# Editing a minibinder against ribosomal protein bL21c

The target was large ribosomal subunit protein bL21c from Pavlovaceae.

Target sequence: MNYAIVEACGKQYWFEPGFFYEVDRLVGTEPGDKISFNKILLVREGETSKLGKPCLKDITVNATVMRHSLDKKVVVFKMRPKKRSRFKTGFRRKITRIHIDSIT

Starting minibinder: GGRELILDFEVPSKGLSPEEIKRNARIVAEDMLRVAFALREELTEKKVKELVRKAVIRVLKKYPPRAKVRVIIKL

Predicted complex (target, then binder):
Amino acid sequence: MNYAIVEACGKQYWFEPGFFYEVDRLVGTEPGDKISFNKILLVREGETSKLGKPCLKDITVNATVMRHSLDKKVVVFKMRPKKRSRFKTGFRRKITRIHIDSIT
Amino acid sequence: GGRELILDFEVPSKGLSPEEIKRNARIVAEDMLRVAFALREELTEKKVKELVRKAVIRVLKKYPPRAKVRVIIKL
């Protein structure tokens, strides 16, 4: 198993090279942009791993922005459903699809 | 202190032996816990089970069909 545990936007992502992932919207990027993640918490390379304290300084996860989109619509019910004043909020999270090119 | 946490998973198994699946699940669980400890997260029994379960399923779910796996964590 080869992966990196990366901290971005207050979340931890598990990235394997050569796979696509959907992350919270990466503001200021456009499709085709090359980006890097520098907050690397752990890298697993088969049987060996490197753990950051809290971050590994010499390792970068490189990715390419594929597109921006909205995640699946989430319907949130507020209190008091029986009063027909129930409050139905639909919202979709802003996300970015990326391709993980390499862990270096 | 001397407690063991036992977590049972149903994980994808195609292309891996039962031993490889158990080993991979343990490795992922340990990596998640090492990161959580390094970030100084509070590690209650409930939190540990939640973090480990999510991490193992995320990493292994791409290999259908499924197998049942038990992970034992010594605290």

All structures and binding outcomes here came from computed predictions, not measurements.

## 1. Position 65

The first edit was P to E at position 65, in a binder loop with no lasting target contact. For this variant, we'd expect binding on par with the starting design, which remained the current lead. E65 made no stable contact either, which may explain the indifference.

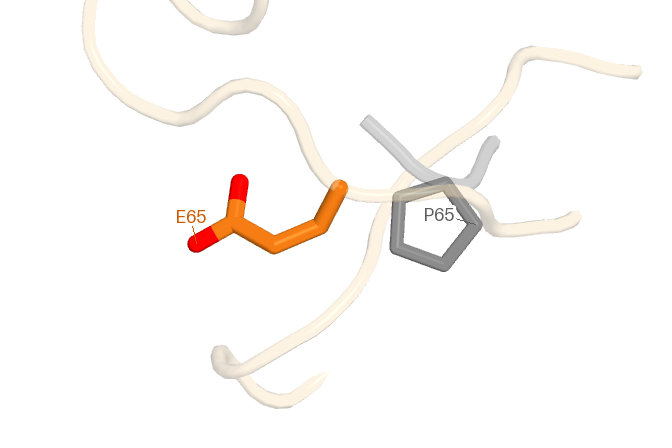
P to E at position 65, old side chain gray and new orange; target residues, blue elsewhere, are too distant to appear. Here and below, any dashes link polar atoms that lie close in one sampled model; the description keeps to bonds found in a majority of the models.

## 2. Positions 34 and 41

The edits were R to K at position 34 and E to Q at position 41. In the binder's first helix, R34 hydrogen-bonded to target S49 and rested on L51, near the like-charged R44. Binder loop residue E41 grazed target Q12.

Predicted affinity stayed about level, and neither edit was kept. K34 retained everything but the hydrogen bond, suggesting that bond was dispensable. Q41 still grazed Q12.

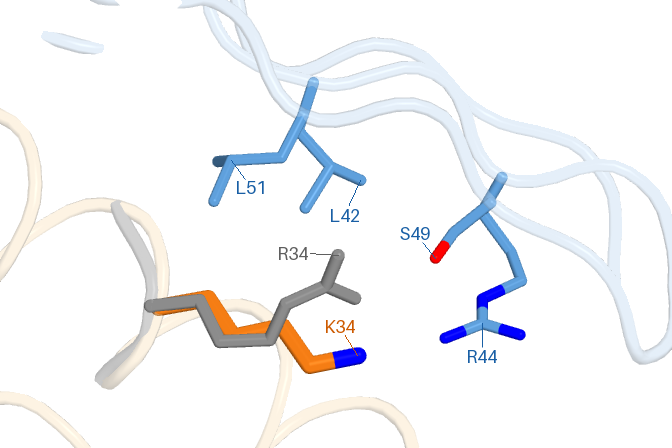
R to K at position 34, with target L42, R44, S49 and L51.

## 3. Position 31

This design had D to L at position 31, in the first helix. D31 hydrogen-bonded to target Y3, lay against L42 and formed a salt bridge with R44.

Relative to the current lead, predicted binding was far worse, with no reliable placement on the target. Leucine can make neither polar interaction, the likely reason.

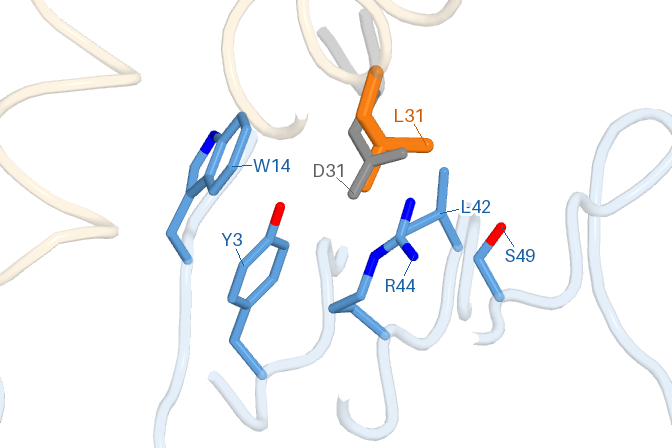
D to L at position 31, overlaid on the earlier pose, with target Y3, L42 and R44.

## 4. Position 24

The edit was N to E at position 24, a helix site touching target M1. We'd expect binding much like the current lead's, so the edit was not kept. E24 also touched M1, which apparently tolerated a longer, charged neighbor.

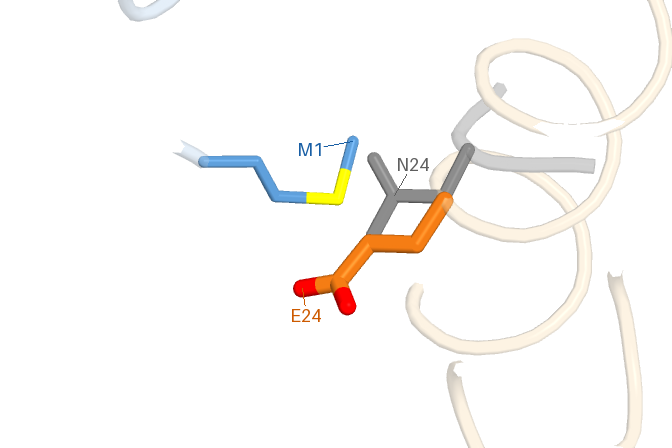
N to E at position 24, beside target M1.

## 5. Position 28

Next came V to G at position 28, where the helix's valine sat against target M1, Y3 and W14. Predicted affinity improved, making this the current lead.

G28 only brushed those residues, but the binder's first strand now engaged: F9 met target W14, while V11 and P12 met M1. Binder R58 lost its W14 contact. Glycine usually destabilizes helices, but removing the side chain may have let the target settle against the strand.

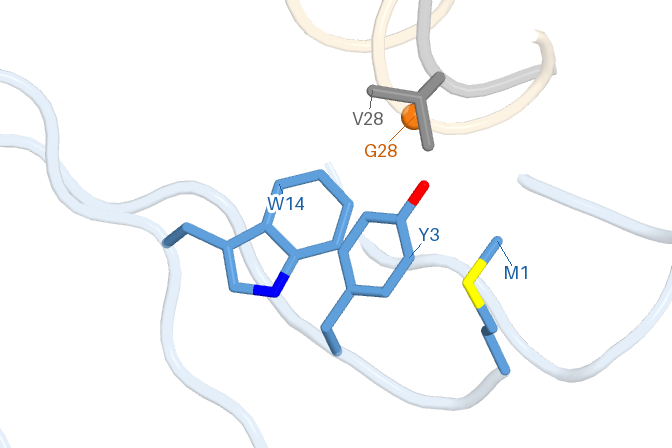
V to G at position 28, with target M1, Y3 and W14.

## 6. Positions 10, 19 and 27

This design combined E to R at position 10, E to K at position 19 and I to V at position 27. Strand residue E10 grazed target W14 and E16. In the helix, E19 had no regular contact, and I27 leaned on target M1 and R44.

Relative to the current lead, modelled binding was far worse, with no dependable pose. The design could not separate the edits, and the old contacts offered no clear explanation.

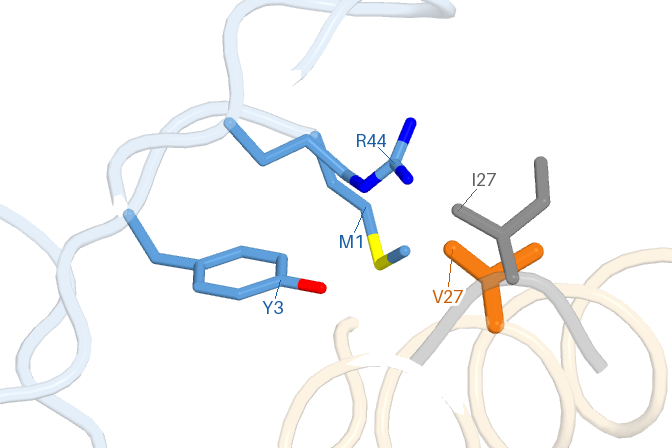
I to V at position 27, with target M1, Y3 and R44.

## 7. Positions 27 and 41

Here I to V at position 27 accompanied E to G at position 41. I27 touched target M1 and R44; binder E41 by now had no persistent contact.

For this variant, we'd expect stronger binding, and it became the current lead. V27 kept both contacts, G41 made none, and binder R34 lost its bond to target S49. The contacts didn't explain the gain, and neither edit could be credited alone.

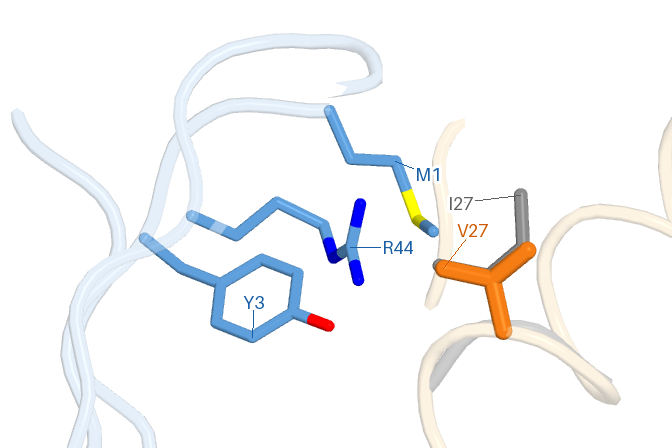
I to V at position 27, near target M1, Y3 and R44.

## 8. Positions 31 and 34

The edits were D to H at position 31 and R to Y at position 34. D31 engaged target Y3, L42 and R44, while R34 lay on L51 near R44.

Predicted affinity fell sharply, and the binder could not be placed with confidence. Losing the negative charge facing R44 plausibly contributed, though the tyrosine may have too.

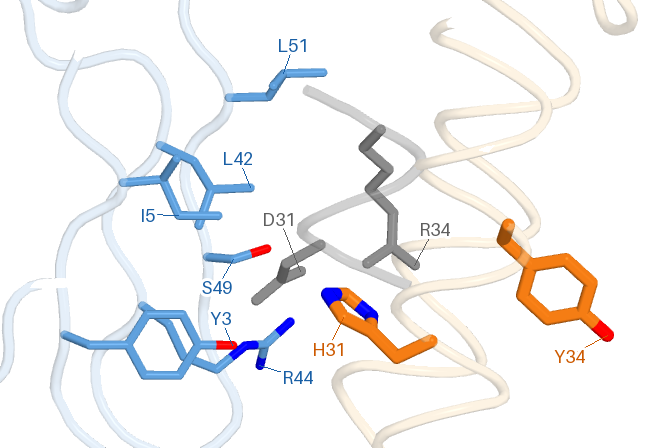
D to H at position 31 and R to Y at position 34, overlaid on the earlier pose, with target Y3, R44 and L51.

## 9. Positions 24 and 31

This design paired N to Q at position 24, which touched target M1, with D to N at position 31, the partner of target Y3 and R44. Relative to the current lead, predicted binding was far worse.

Q24 still touched M1. N31 hydrogen-bonded to target Y3 and S49 and kept L42, but the salt bridge vanished. Binder R23 now sat near the like-charged R44, and V27 left M1. Asparagine is nearly aspartate's shape, so the missing charge was the likeliest cause.

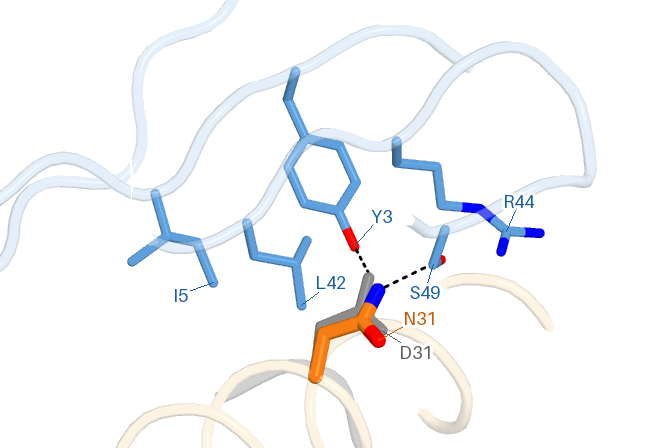
D to N at position 31, with target Y3, L42, R44 and S49.

## 10. Positions 12, 24 and 34

The edits were P to K at position 12, N to H at position 24 and R to Y at position 34. P12 and N24 touched target M1, and R34 touched L51.

We'd expect much weaker binding than the current lead's. The pose shifted: Y34 kept L51 and hydrogen-bonded to target G52's backbone, but binder K12, V11 and V27 lost M1, H24 hardly reached it, and F9 lost target W14. New contacts from binder L39 and R58 apparently could not compensate.

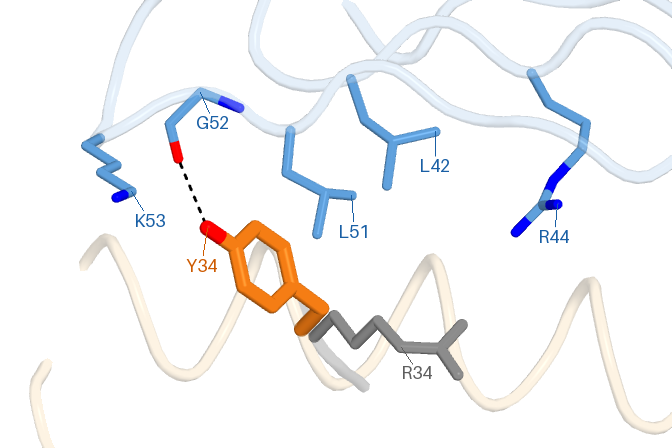
R to Y at position 34, with target R44, L51 and G52.

## 11. Positions 23, 27 and 31

This design had R to M at position 23, V to T at position 27 and D to E at position 31. R23 formed a salt bridge with target E47, V27 touched M1 and R44, and D31 engaged Y3 and R44.

Predicted affinity dropped steeply, with no trustworthy pose. The lost charge at 23, added polarity at 27 or extra length at 31 could each have mattered.

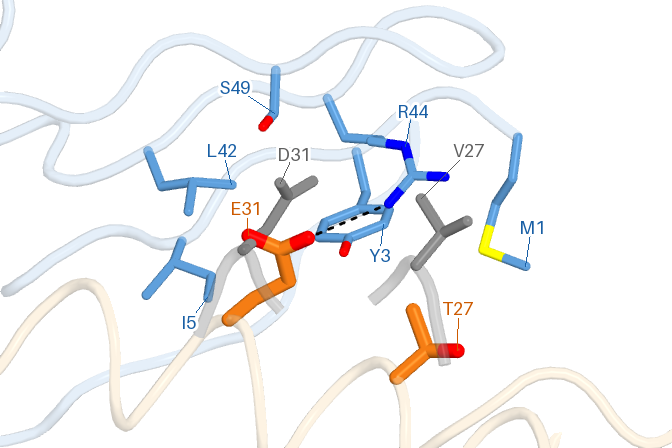
D to E at position 31 and V to T at position 27, with target M1, Y3 and R44.

## 12. Positions 11 and 31

Here V to L at position 11, a strand site against target M1, joined D to E at position 31, facing target Y3 and R44. Relative to the current lead, modelled binding was far worse and the placement uncertain.

Glutamate preserved the charge, so position 31 may also need aspartate's short reach. The larger L11 remained another suspect.

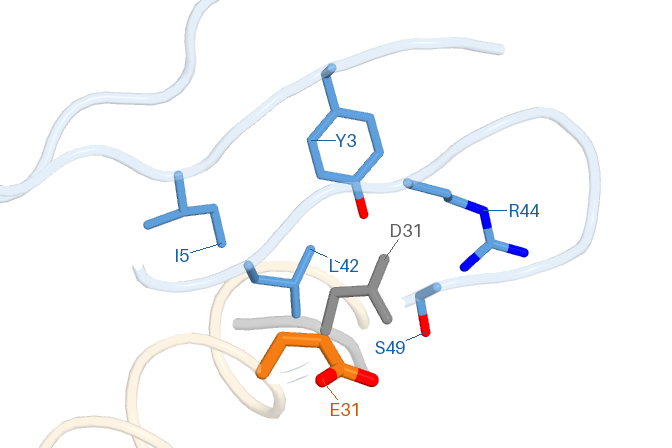
D to E at position 31, with target Y3, L42 and R44.

## 13. Positions 23, 24 and 39

The edits were R to K at position 23, N to D at position 24 and L to E at position 39. R23 paired with target E47, N24 touched M1, and L39 had no consistent contact.

We'd expect far weaker binding, and no convincing pose emerged. The first two edits were chemically mild, so a charge replacing leucine may have disturbed the helix's packing, but nothing isolated it.

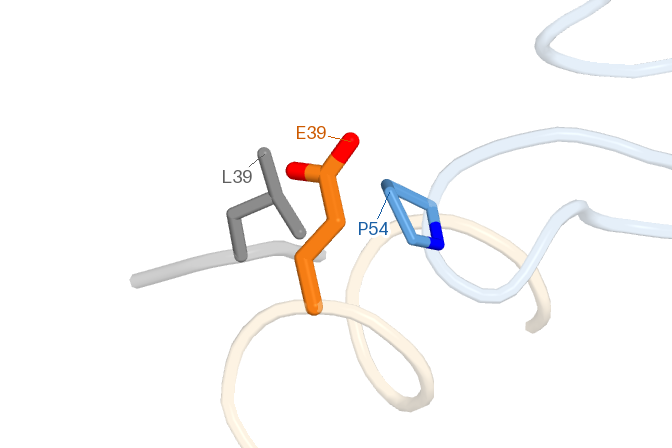
L to E at position 39, overlaid on the earlier pose, with target P54.

## 14. Positions 10 and 32

This design combined E to R at position 10, which grazed target W14 and E16, with M to R at position 32, a helix site against W14.

Predicted affinity weakened greatly, leaving no reliable pose. R32 would have put a charge on a hydrophobic patch, a plausible but unproven cause.

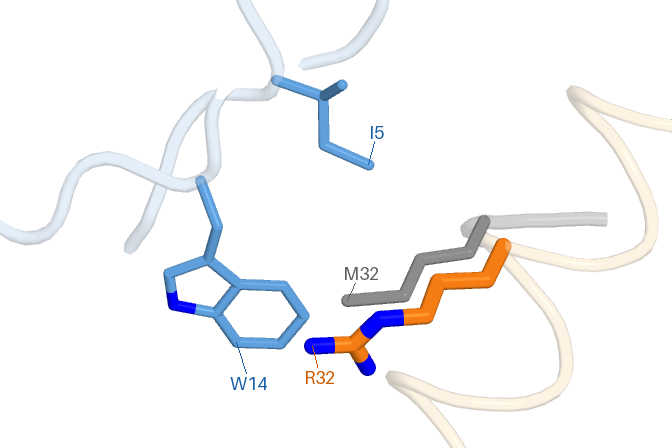
M to R at position 32, overlaid on the earlier pose, with target I5 and W14.

## 15. Positions 10, 36 and 65

The edits were E to R at position 10, A to Y at position 36 and P to E at position 65. E10 grazed target W14 and E16, helix residue A36 had no stable contact, and P65 by now touched target F19.

Relative to the current lead, predicted binding was better, so all three were carried forward. R10 only brushed W14, and neither Y36 nor E65 held a contact. Removing an acid near target E16 may have helped, but R10 also appeared in designs 6 and 14, so the cause stayed unclear.

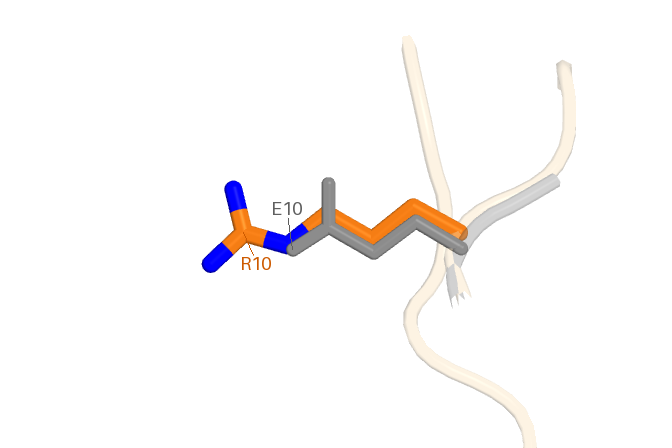
E to R at position 10, with no target residue close enough to draw.

## 16. Positions 9 and 32

This design had F to L at position 9 and M to L at position 32, both sites against target W14. We'd expect binding on par with the current lead, which stayed in place.

Both leucines kept W14, and L32 also reached target I5. Similarly sized hydrophobic side chains seemed sufficient here.

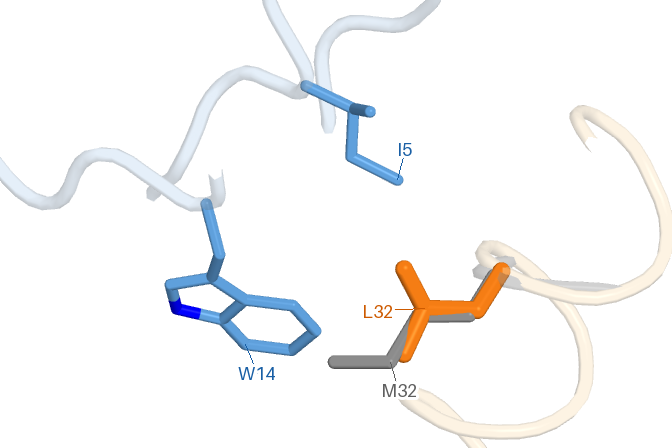
M to L at position 32, with target I5 and W14.

## 17. Position 31

The edit was D to Y at position 31, replacing the partner of target Y3, L42 and R44. Predicted affinity fell drastically, with no credible pose. Tyrosine is bulky and uncharged, again suggesting that the site needed a small acid.

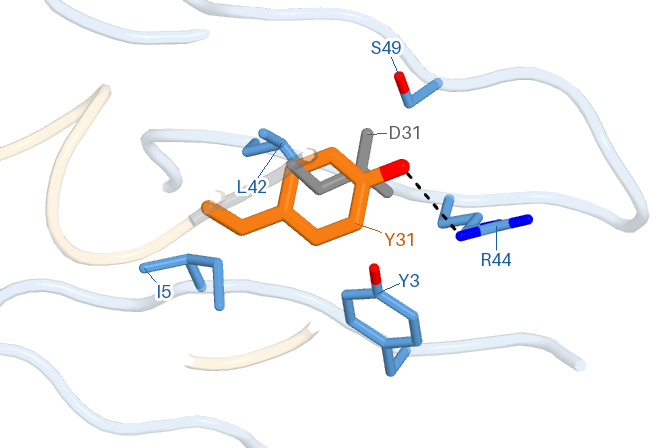
D to Y at position 31, with target Y3, L42 and R44.

## 18. Positions 9 and 24

The edits were F to V at position 9, against target W14, and N to L at position 24, against target M1. Relative to the current lead, modelled binding was far worse, and the pose was unresolved.

Valine may have been too short to reach W14 as leucine had, or position 24 may have needed polarity.

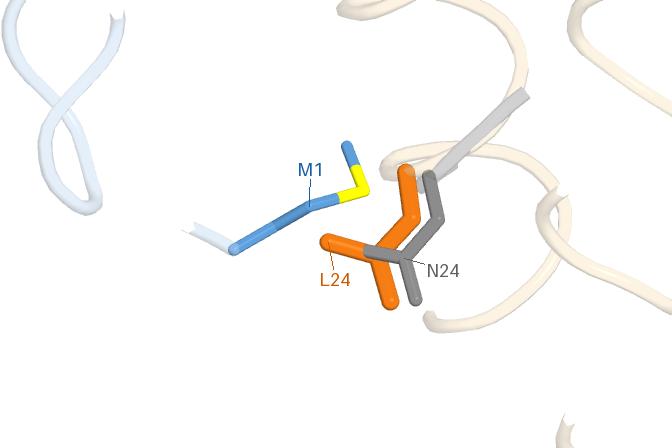
N to L at position 24, beside target M1.

## What this target wants

Design 15 was the best overall, predicted to bind far better than the start, with a confidently modelled interface. It carried R10, V27, G28, Y36, G41 and E65.

Final sequence: GGRELILDFRVPSKGLSPEEIKRNARVGAEDMLRVYFALRGELTEKKVKELVRKAVIRVLKKYPERAKVRVIIKL

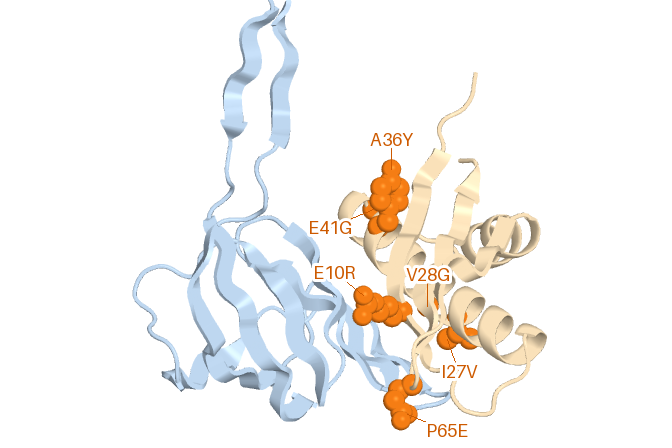
The final complex, target pale blue and binder pale orange, with side chains changed from the start as orange spheres.

The predictions most clearly favored binder D31, a short acid serving target Y3 and R44. Every design replacing it fared far worse, including both single edits. They also favored glycine over valine at 28, which brought the first strand against target M1 and W14.

Around that center, the favored binders offered hydrophobic side chains: F or L at 9 and M or L at 32 for target W14; V11, P12 and V27 for M1; and V35 for I5, L41 and L42. At the edges of the final model, binder R23 paired with target E47, and binder R66 paired with E16 while touching F19. Position 24 tolerated N or E, and position 34 R or K.

The predictions argued against neutralizing or enlarging D31. Less certainly, since these edits came in combinations, they disfavored charges at 12, 32 or 39, tyrosine at 34, and valine at 9.